# Computed Effects of Single-Residue Edits on a Minibinder Against a Mycobacterial Tyrosine Phosphatase Domain Protein

The site examined here posed a mixed chemical problem. Histidines, a proline and small nonpolar side chains lay beside both acidic and basic groups, so a binder had to cover greasy surface while matching charges that changed sign over a short distance. The target was a tyrosine-specific protein phosphatase domain-containing protein from Mycobacterium, and the binder was a minibinder of 63 residues. All structures and binding outcomes described here were computed, not measured, and would need to be confirmed by experiment.

Target sequence: MARPYTPSWPHDQILHAWWVQPGRLLAGEYPGSIDPVESARKRTVLLDAGVDSFVDLTEVGERASGGQRLTPYHHLLCAEADSRGLTLPRHSRRPIPDTYIIDDAGYDRILGHIRGELDAGRVVYVHCWGGKGRTGTVIGAWLIDNEGLDYESTLARMQELRCGTRKADHRVPDTEVQDDVLRRRAARKGA

Starting binder sequence: MRRRRRRRYSRRELEEETERAAREVRREYRLNGLPINEEKLLRAVRLYIREFDEDLYDALYGR

The two are predicted to dock like this:
């Protein structure tokens, strides 16, 4: 029986992202851009999907791979939401150093925030710069807690969810210290 | 530790940086065909500054 090849998020060419829970929890790359056409396209697809709560894992002052400061995006999301008559999107920064980690209690707080936003009926977007390392660590931790997976099953689950995306061949999370977060968390669950 | 130093802004620097942020936000609004409304623009500038420069944000909107 053939697996679906088409990614669950249909706008991957505009904004790399993937549904963790369809219609509720989306994960992906930074939704802003220095290019105003790209910026507008990213905002449009996110608002069309109903995303109204943003969990931003980037640090203040963080730079894109091209060396420029990340371009703020929340004000433009709010402006577009206003023009459509939508509720203004929420933005919560939960910074994690690029390529690295925070302590385990920090992940507990991020996951608690995500749960609270979902329980309030919001559609949540979790992102870092590339949508891979820091985002994959948070989503991996989420899957361990919410699906009861061990470490290896969590990696396999994330690969399934990312199947067909333009970054599907990129390993998630990115670094060994990020993997260790997931290993510790899975071991605490006692699979 | 008796005190931590943050960047301090003179009144002139605060005005200049706020004007710079406002010009950028107005430019972005025009490029995206968004209507310019003074009250909404002030909110947009505040949100822009919060994301971009925590020290400036604290100096302008802290307390």

In the starting model, helix 1 of the binder lay near target residues Pro36, Arg43, His75, Leu76 and Ala79. Helix 2 covered Pro72, His74, His75 and Cys78, and also reached Asp56, Arg69, Asp82, His91 and Arg93. Helix 3 met the target at Val60. Each edit below was made on the best design so far, called the incumbent; the starting design was the first.

Step 1. The edit L47W replaced a leucine on helix 2 of the binder. Leu47 had packed against target residues His74, His75 and Cys78. L47W was predicted to leave the binder's hold on the target much looser than the incumbent's, which was retained. The model gave no dependable placement for this variant, so no contacts could be assigned to Trp47. The indole may simply have been too large for a space that suited leucine.

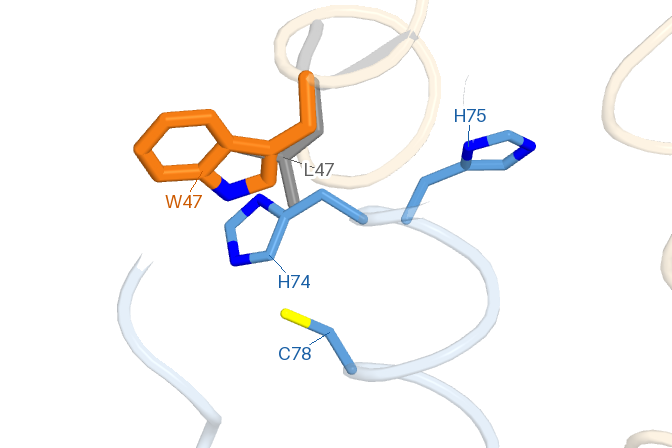
Close-up of L47W, with the old side chain in gray, the new one in orange and target residues His74, His75 and Cys78 in blue. Only one of the repeated predictions is pictured each time, with dashes for its possible hydrogen bonds; only those that persist from model to model count as bonds in the text.

Step 2. The edit E54Q removed the charge from a residue on helix 3 of the binder. Glu54 had packed against Val60 of the target. The E54Q variant was predicted to show binding about on par with the incumbent, which stayed in place. Gln54 made only slight contact with Val60. A nonpolar valine offers no partner for a charge, which may be why losing it mattered little.

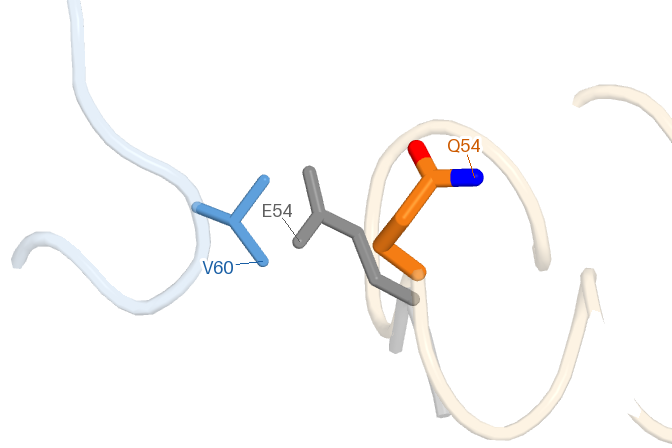
Close-up of E54Q, with target residue Val60.

Step 3. The edit L31A shortened a nonpolar side chain on helix 1 of the binder. Leu31 had rested against Pro36 of the target. The binder was altered by L31A, but its predicted grip was kept about as it was, and the incumbent did not change. Ala31 still touched Pro36. This contact probably contributed little that depended on the size of the side chain.

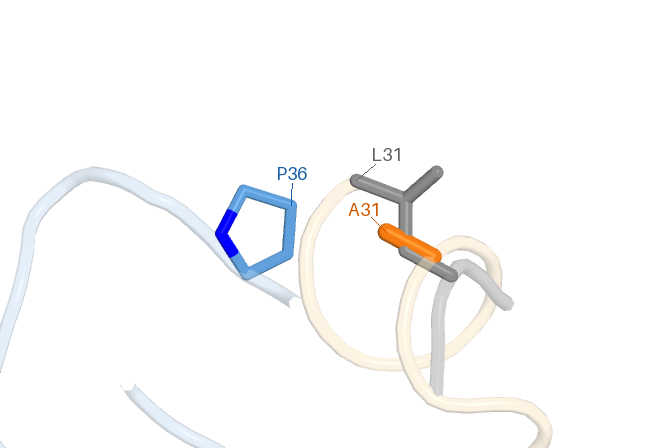
Close-up of L31A, with target residue Pro36.

Step 4. The edit Y48S exchanged an aromatic residue on helix 2 of the binder for a small polar one. Tyr48 had packed against Pro72 and His75 of the target. Y48S likely made a far looser binder than the incumbent, which was kept. Ser48 still met His75 but no longer packed against Pro72. Serine was probably too small to replace the surface that the aromatic ring had covered.

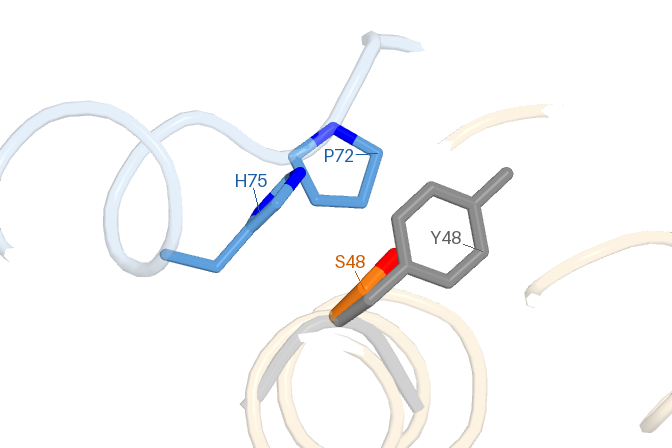
Close-up of Y48S, with target residues Pro72 and His75.

Step 5. The edit Y48W tested a larger aromatic side chain at the same helix 2 position. The incumbent still carried Tyr48, in contact with Pro72 and His75 of the target. With Y48W, affinity for the target was predicted to stay about where it was, and the incumbent remained. Trp48 packed against the same two target residues. A broad aromatic surface, rather than tyrosine in particular, seemed to be what counted.

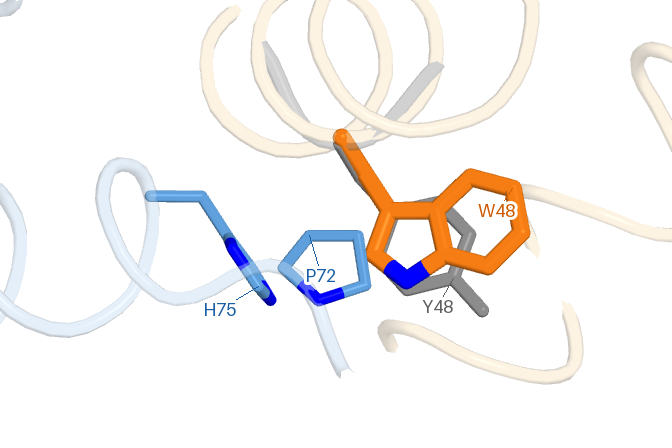
Close-up of Y48W, with target residues Pro72 and His75.

Step 6. The edit E51Q replaced an acid on helix 2 of the binder with its neutral amide counterpart. Glu51 had sat close to the like-charged Asp56 of the target. It had also packed against Pro72 and His91, its side chain had hydrogen-bonded to the target backbone at Tyr73 and His74, and its own backbone had hydrogen-bonded to Arg93. E51Q was predicted to leave the binder's hold tighter than the incumbent's, and the edited design became the new incumbent. Gln51 kept those contacts, added packing on Tyr73 and formed hydrogen bonds to Tyr30 and Asp56. The likely reason is that a neutral amide could sit beside Asp56 without charge repulsion.

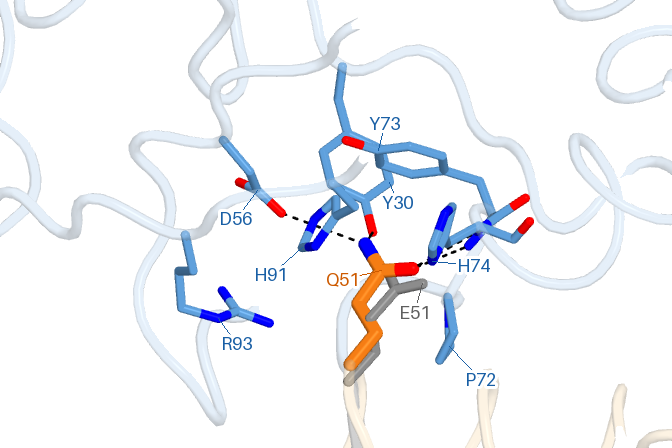
Close-up of E51Q, with target residues Tyr30, Asp56, Pro72, Tyr73, His74, His91 and Arg93.

Step 7. The edit L34F placed an aromatic residue in the loop after helix 1 of the binder. In the incumbent, now carrying Gln51, Leu34 had made only light contact with Leu76 and Ala79 of the target. The L34F variant was predicted to bind more strongly than the incumbent and replaced it, so E51Q/L34F was carried forward. Phe34 packed against Ala79 and Glu80. Its larger nonpolar surface probably covered this edge of the site more fully.

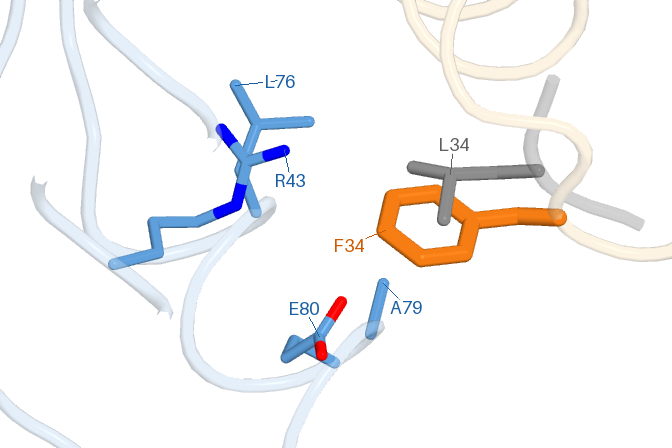
Close-up of L34F, with target residues Arg43, Leu76, Ala79 and Glu80.

Step 8. The edit E24M exchanged an acid on helix 1 of the binder for a nonpolar residue. Glu24 had made no lasting contact with the target. The binder was altered by E24M, yet its predicted grip was kept about as it was, and the incumbent stood. Met24 also made no lasting contact, which fits a position outside the interface.

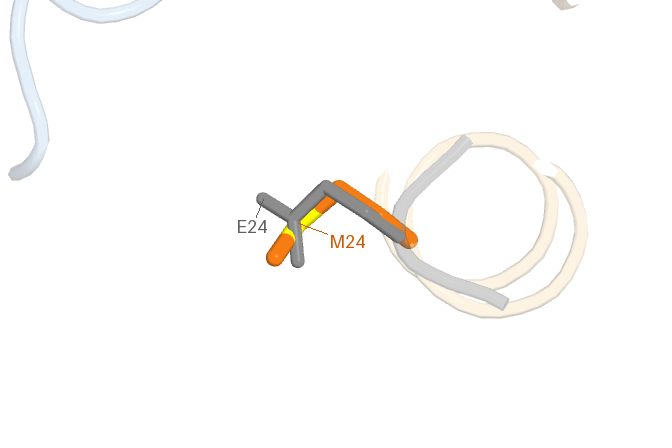
Close-up of E24M, with no target residue close enough to be drawn.

Step 9. The edit D53T replaced an acid in the loop between helices 2 and 3 of the binder. Asp53 had only grazed Val60 of the target. D53T likely made a far looser binder than the incumbent, which was retained. No dependable placement emerged for the variant, so the contacts of Thr53 could not be read. The slight contact of Asp53 does not explain so large a predicted loss, and the cause remains open.

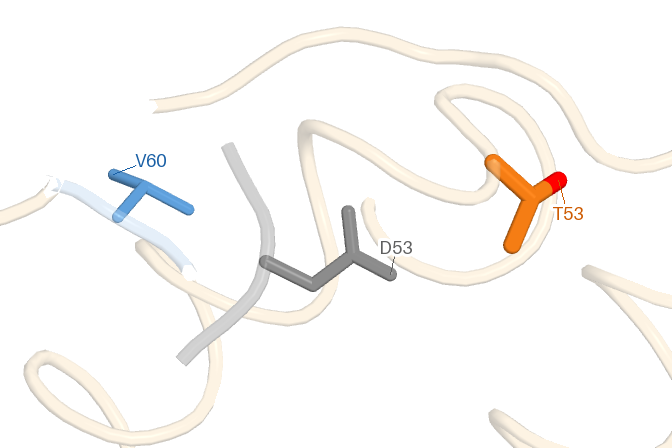
Close-up of D53T, the variant laid onto the earlier design's pose, with target residue Val60.

Step 10. The edit F52Y added a hydroxyl group to an aromatic ring on helix 2 of the binder. Phe52 had packed against Arg69 and Pro72 of the target, while its backbone hydrogen-bonded to Arg69. With F52Y, affinity was predicted to stay about where it was, and the incumbent was unchanged. Tyr52 kept all of these contacts and gained a side-chain hydrogen bond to Arg69. The added bond may have been offset by the cost of stripping water from polar groups.

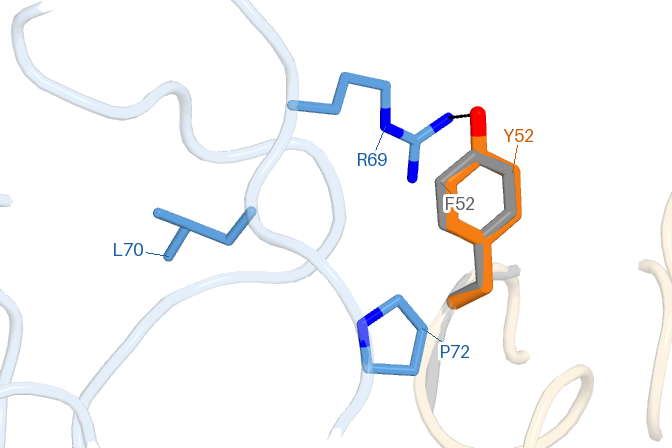
Close-up of F52Y, with target residues Arg69, Leu70 and Pro72.

Step 11. The edit R2E reversed the charge of a residue in the flexible-looking start of the binder chain, modelled as loop. Arg2 had made no lasting contact with the target. R2E was predicted to leave the binder's hold about as it was, and the incumbent was kept. Glu2 made no lasting contact either, so the interface offered little reason for a change.

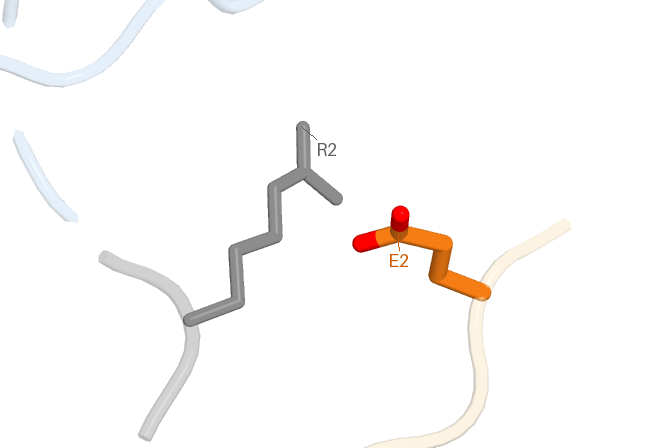
Close-up of R2E, the old binder laid onto the new pose, with no target residue close enough to be drawn.

Step 12. The edit R43D reversed a charge on helix 2 of the binder. The binder's Arg43 had formed a salt bridge with Asp82 of the target. The R43D variant was predicted to bind about on par with the incumbent, which stayed in place. The binder's Asp43 made no lasting contact, while Arg50 of the binder gained a hydrogen bond to His91 of the target. That new bond may have made up for part of the lost salt bridge.

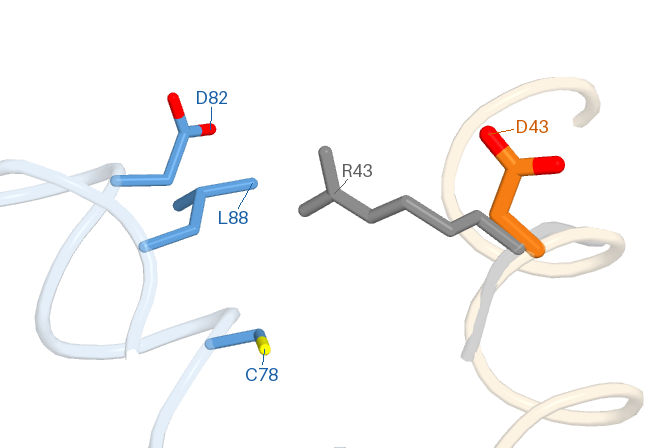
Close-up of R43D, with target residues Cys78, Asp82 and Leu88.

Step 13. The edit E54Q was applied again, this time to the incumbent carrying E51Q/L34F. Glu54, on helix 3 of the binder, had still packed against Val60 of the target. The binder was altered by E54Q, but its predicted grip was again kept about as it was, and the incumbent remained. Gln54 met Val60 only lightly, as before. The charge at this position seemed dispensable in either background.

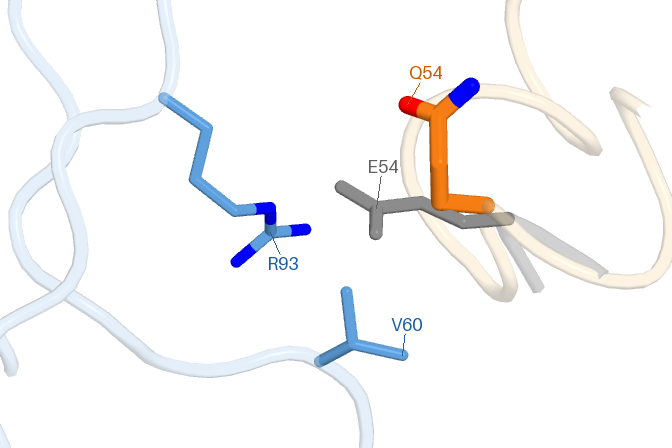
Close-up of E54Q on the later design, with target residues Val60 and Arg93.

Step 14. The edit F34D put an acid in the loop after helix 1 of the binder. Phe34 had packed against Ala79 and Glu80 of the target. F34D likely made a far looser binder than the incumbent, which was retained. The variant had no dependable placement, so the contacts of Asp34 were unknown. An acid would have given up nonpolar surface and brought negative charge towards Glu80, a plausible cause of the loss.

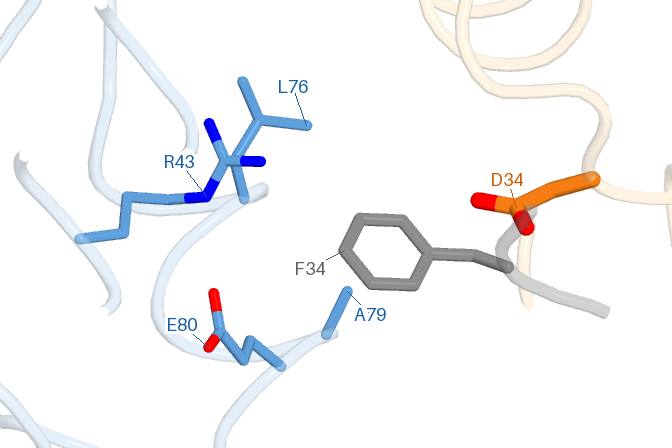
Close-up of F34D, with target residues Arg43, Leu76, Ala79 and Glu80.

Step 15. The edit M1I changed the first residue of the binder, in the same leading loop as Arg2. Met1 had made no lasting contact with the target. With M1I, affinity was predicted to stay about where it was, and the incumbent did not change. Ile1 made no lasting contact either, and one nonpolar residue had merely replaced another away from the site.

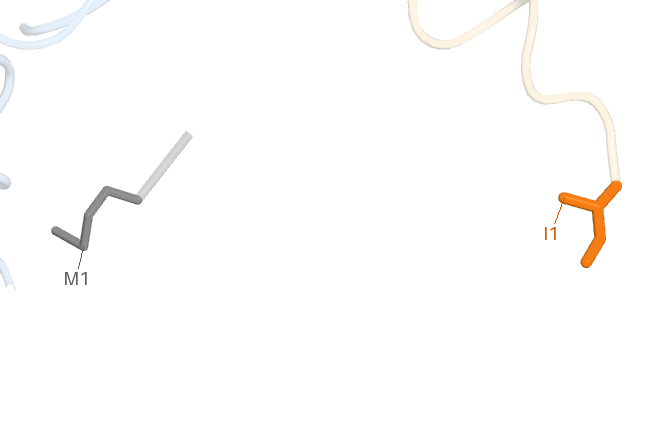
Close-up of M1I, the old binder laid onto the new pose, with no target residue close enough to be drawn.

Step 16. The edit L31E placed a charged residue on helix 1 of the binder, where alanine had been tried earlier. Leu31 had packed against Pro36 of the target. L31E was predicted to leave the binder's hold about as it was, and the incumbent was kept. Glu31 still rested against Pro36. Together with the alanine result, this suggests a position with little demand for either size or polarity.

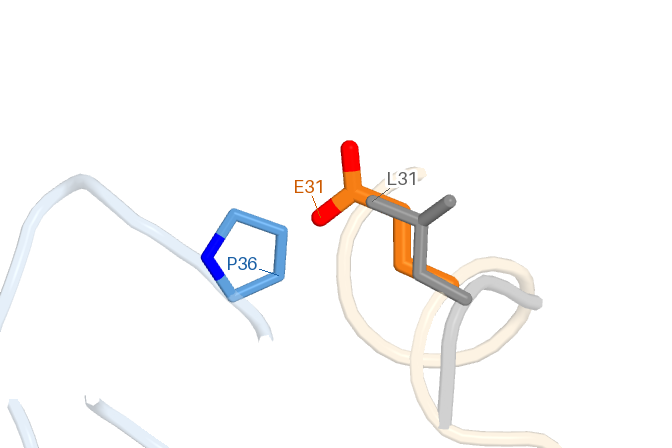
Close-up of L31E, with target residue Pro36.

Step 17. The edit E28L replaced an acid on helix 1 of the binder with a nonpolar residue of similar size. Glu28 had hydrogen-bonded to His75 of the target and packed against Leu76. The E28L variant was predicted to bind more weakly than the incumbent, which was retained. Leu28 kept the packing on Leu76 but lost the hydrogen bond to His75. That lost polar contact is the likeliest reason.

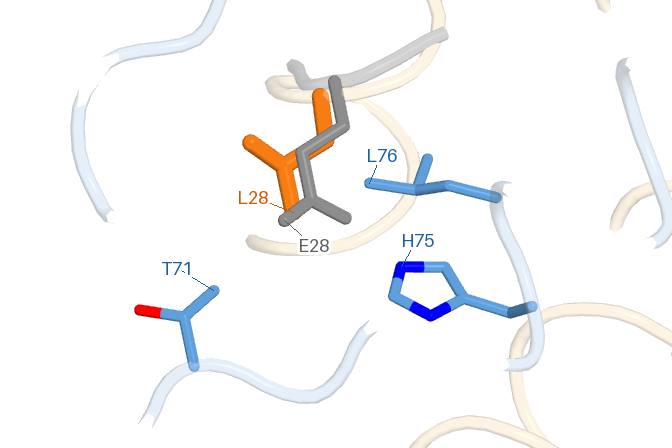
Close-up of E28L, with target residues Thr71, His75 and Leu76.

The best design overall was therefore E51Q/L34F, predicted to bind better than the starting design. In its final model, Gln51 kept its hydrogen bond to Asp56 of the target, though the one to Tyr30 was no longer seen, and Phe34 still packed against Ala79 and Glu80.

Final binder sequence: MRRRRRRRYSRRELEEETERAAREVRREYRLNGFPINEEKLLRAVRLYIRQFDEDLYDALYGR

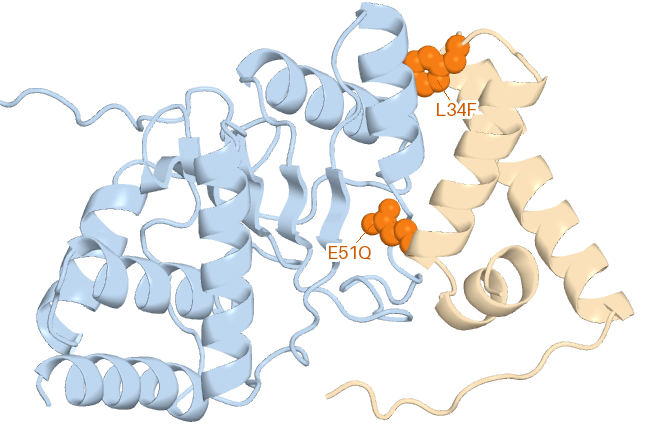
The whole final complex, with the target in pale blue, the binder in pale orange and the side chains that differ from the start shown as orange spheres.

What this target wants from a binder

The predictions favored a neutral, hydrogen-bonding side chain at binder position 51, where glutamine suited the neighborhood of the target's Asp56 better than glutamate did. At position 34 they favored a large nonpolar side chain: phenylalanine improved on leucine, whereas aspartate, close to the target's Glu80, was strongly disfavored. Position 48 called for a broad aromatic residue against Pro72 and His75, with tyrosine and tryptophan about equal and serine much poorer. Leucine was preferred to tryptophan at position 47, and glutamate to leucine at position 28, where it could hydrogen-bond to His75.

Asp53 was best left alone, although its contacts do not show why threonine fared so badly. Positions 31, 43, 52 and 54 tolerated the edits tried, as did positions 1, 2 and 24, which lay away from the target. Val25, Tyr29, Asn32 and Lys40 also touched the target, but they were never varied, so their importance remains untested. The main things to avoid, on these predictions, are acids facing the target's own acids, small polar residues where an aromatic ring covers Pro72, and extra bulk at position 47.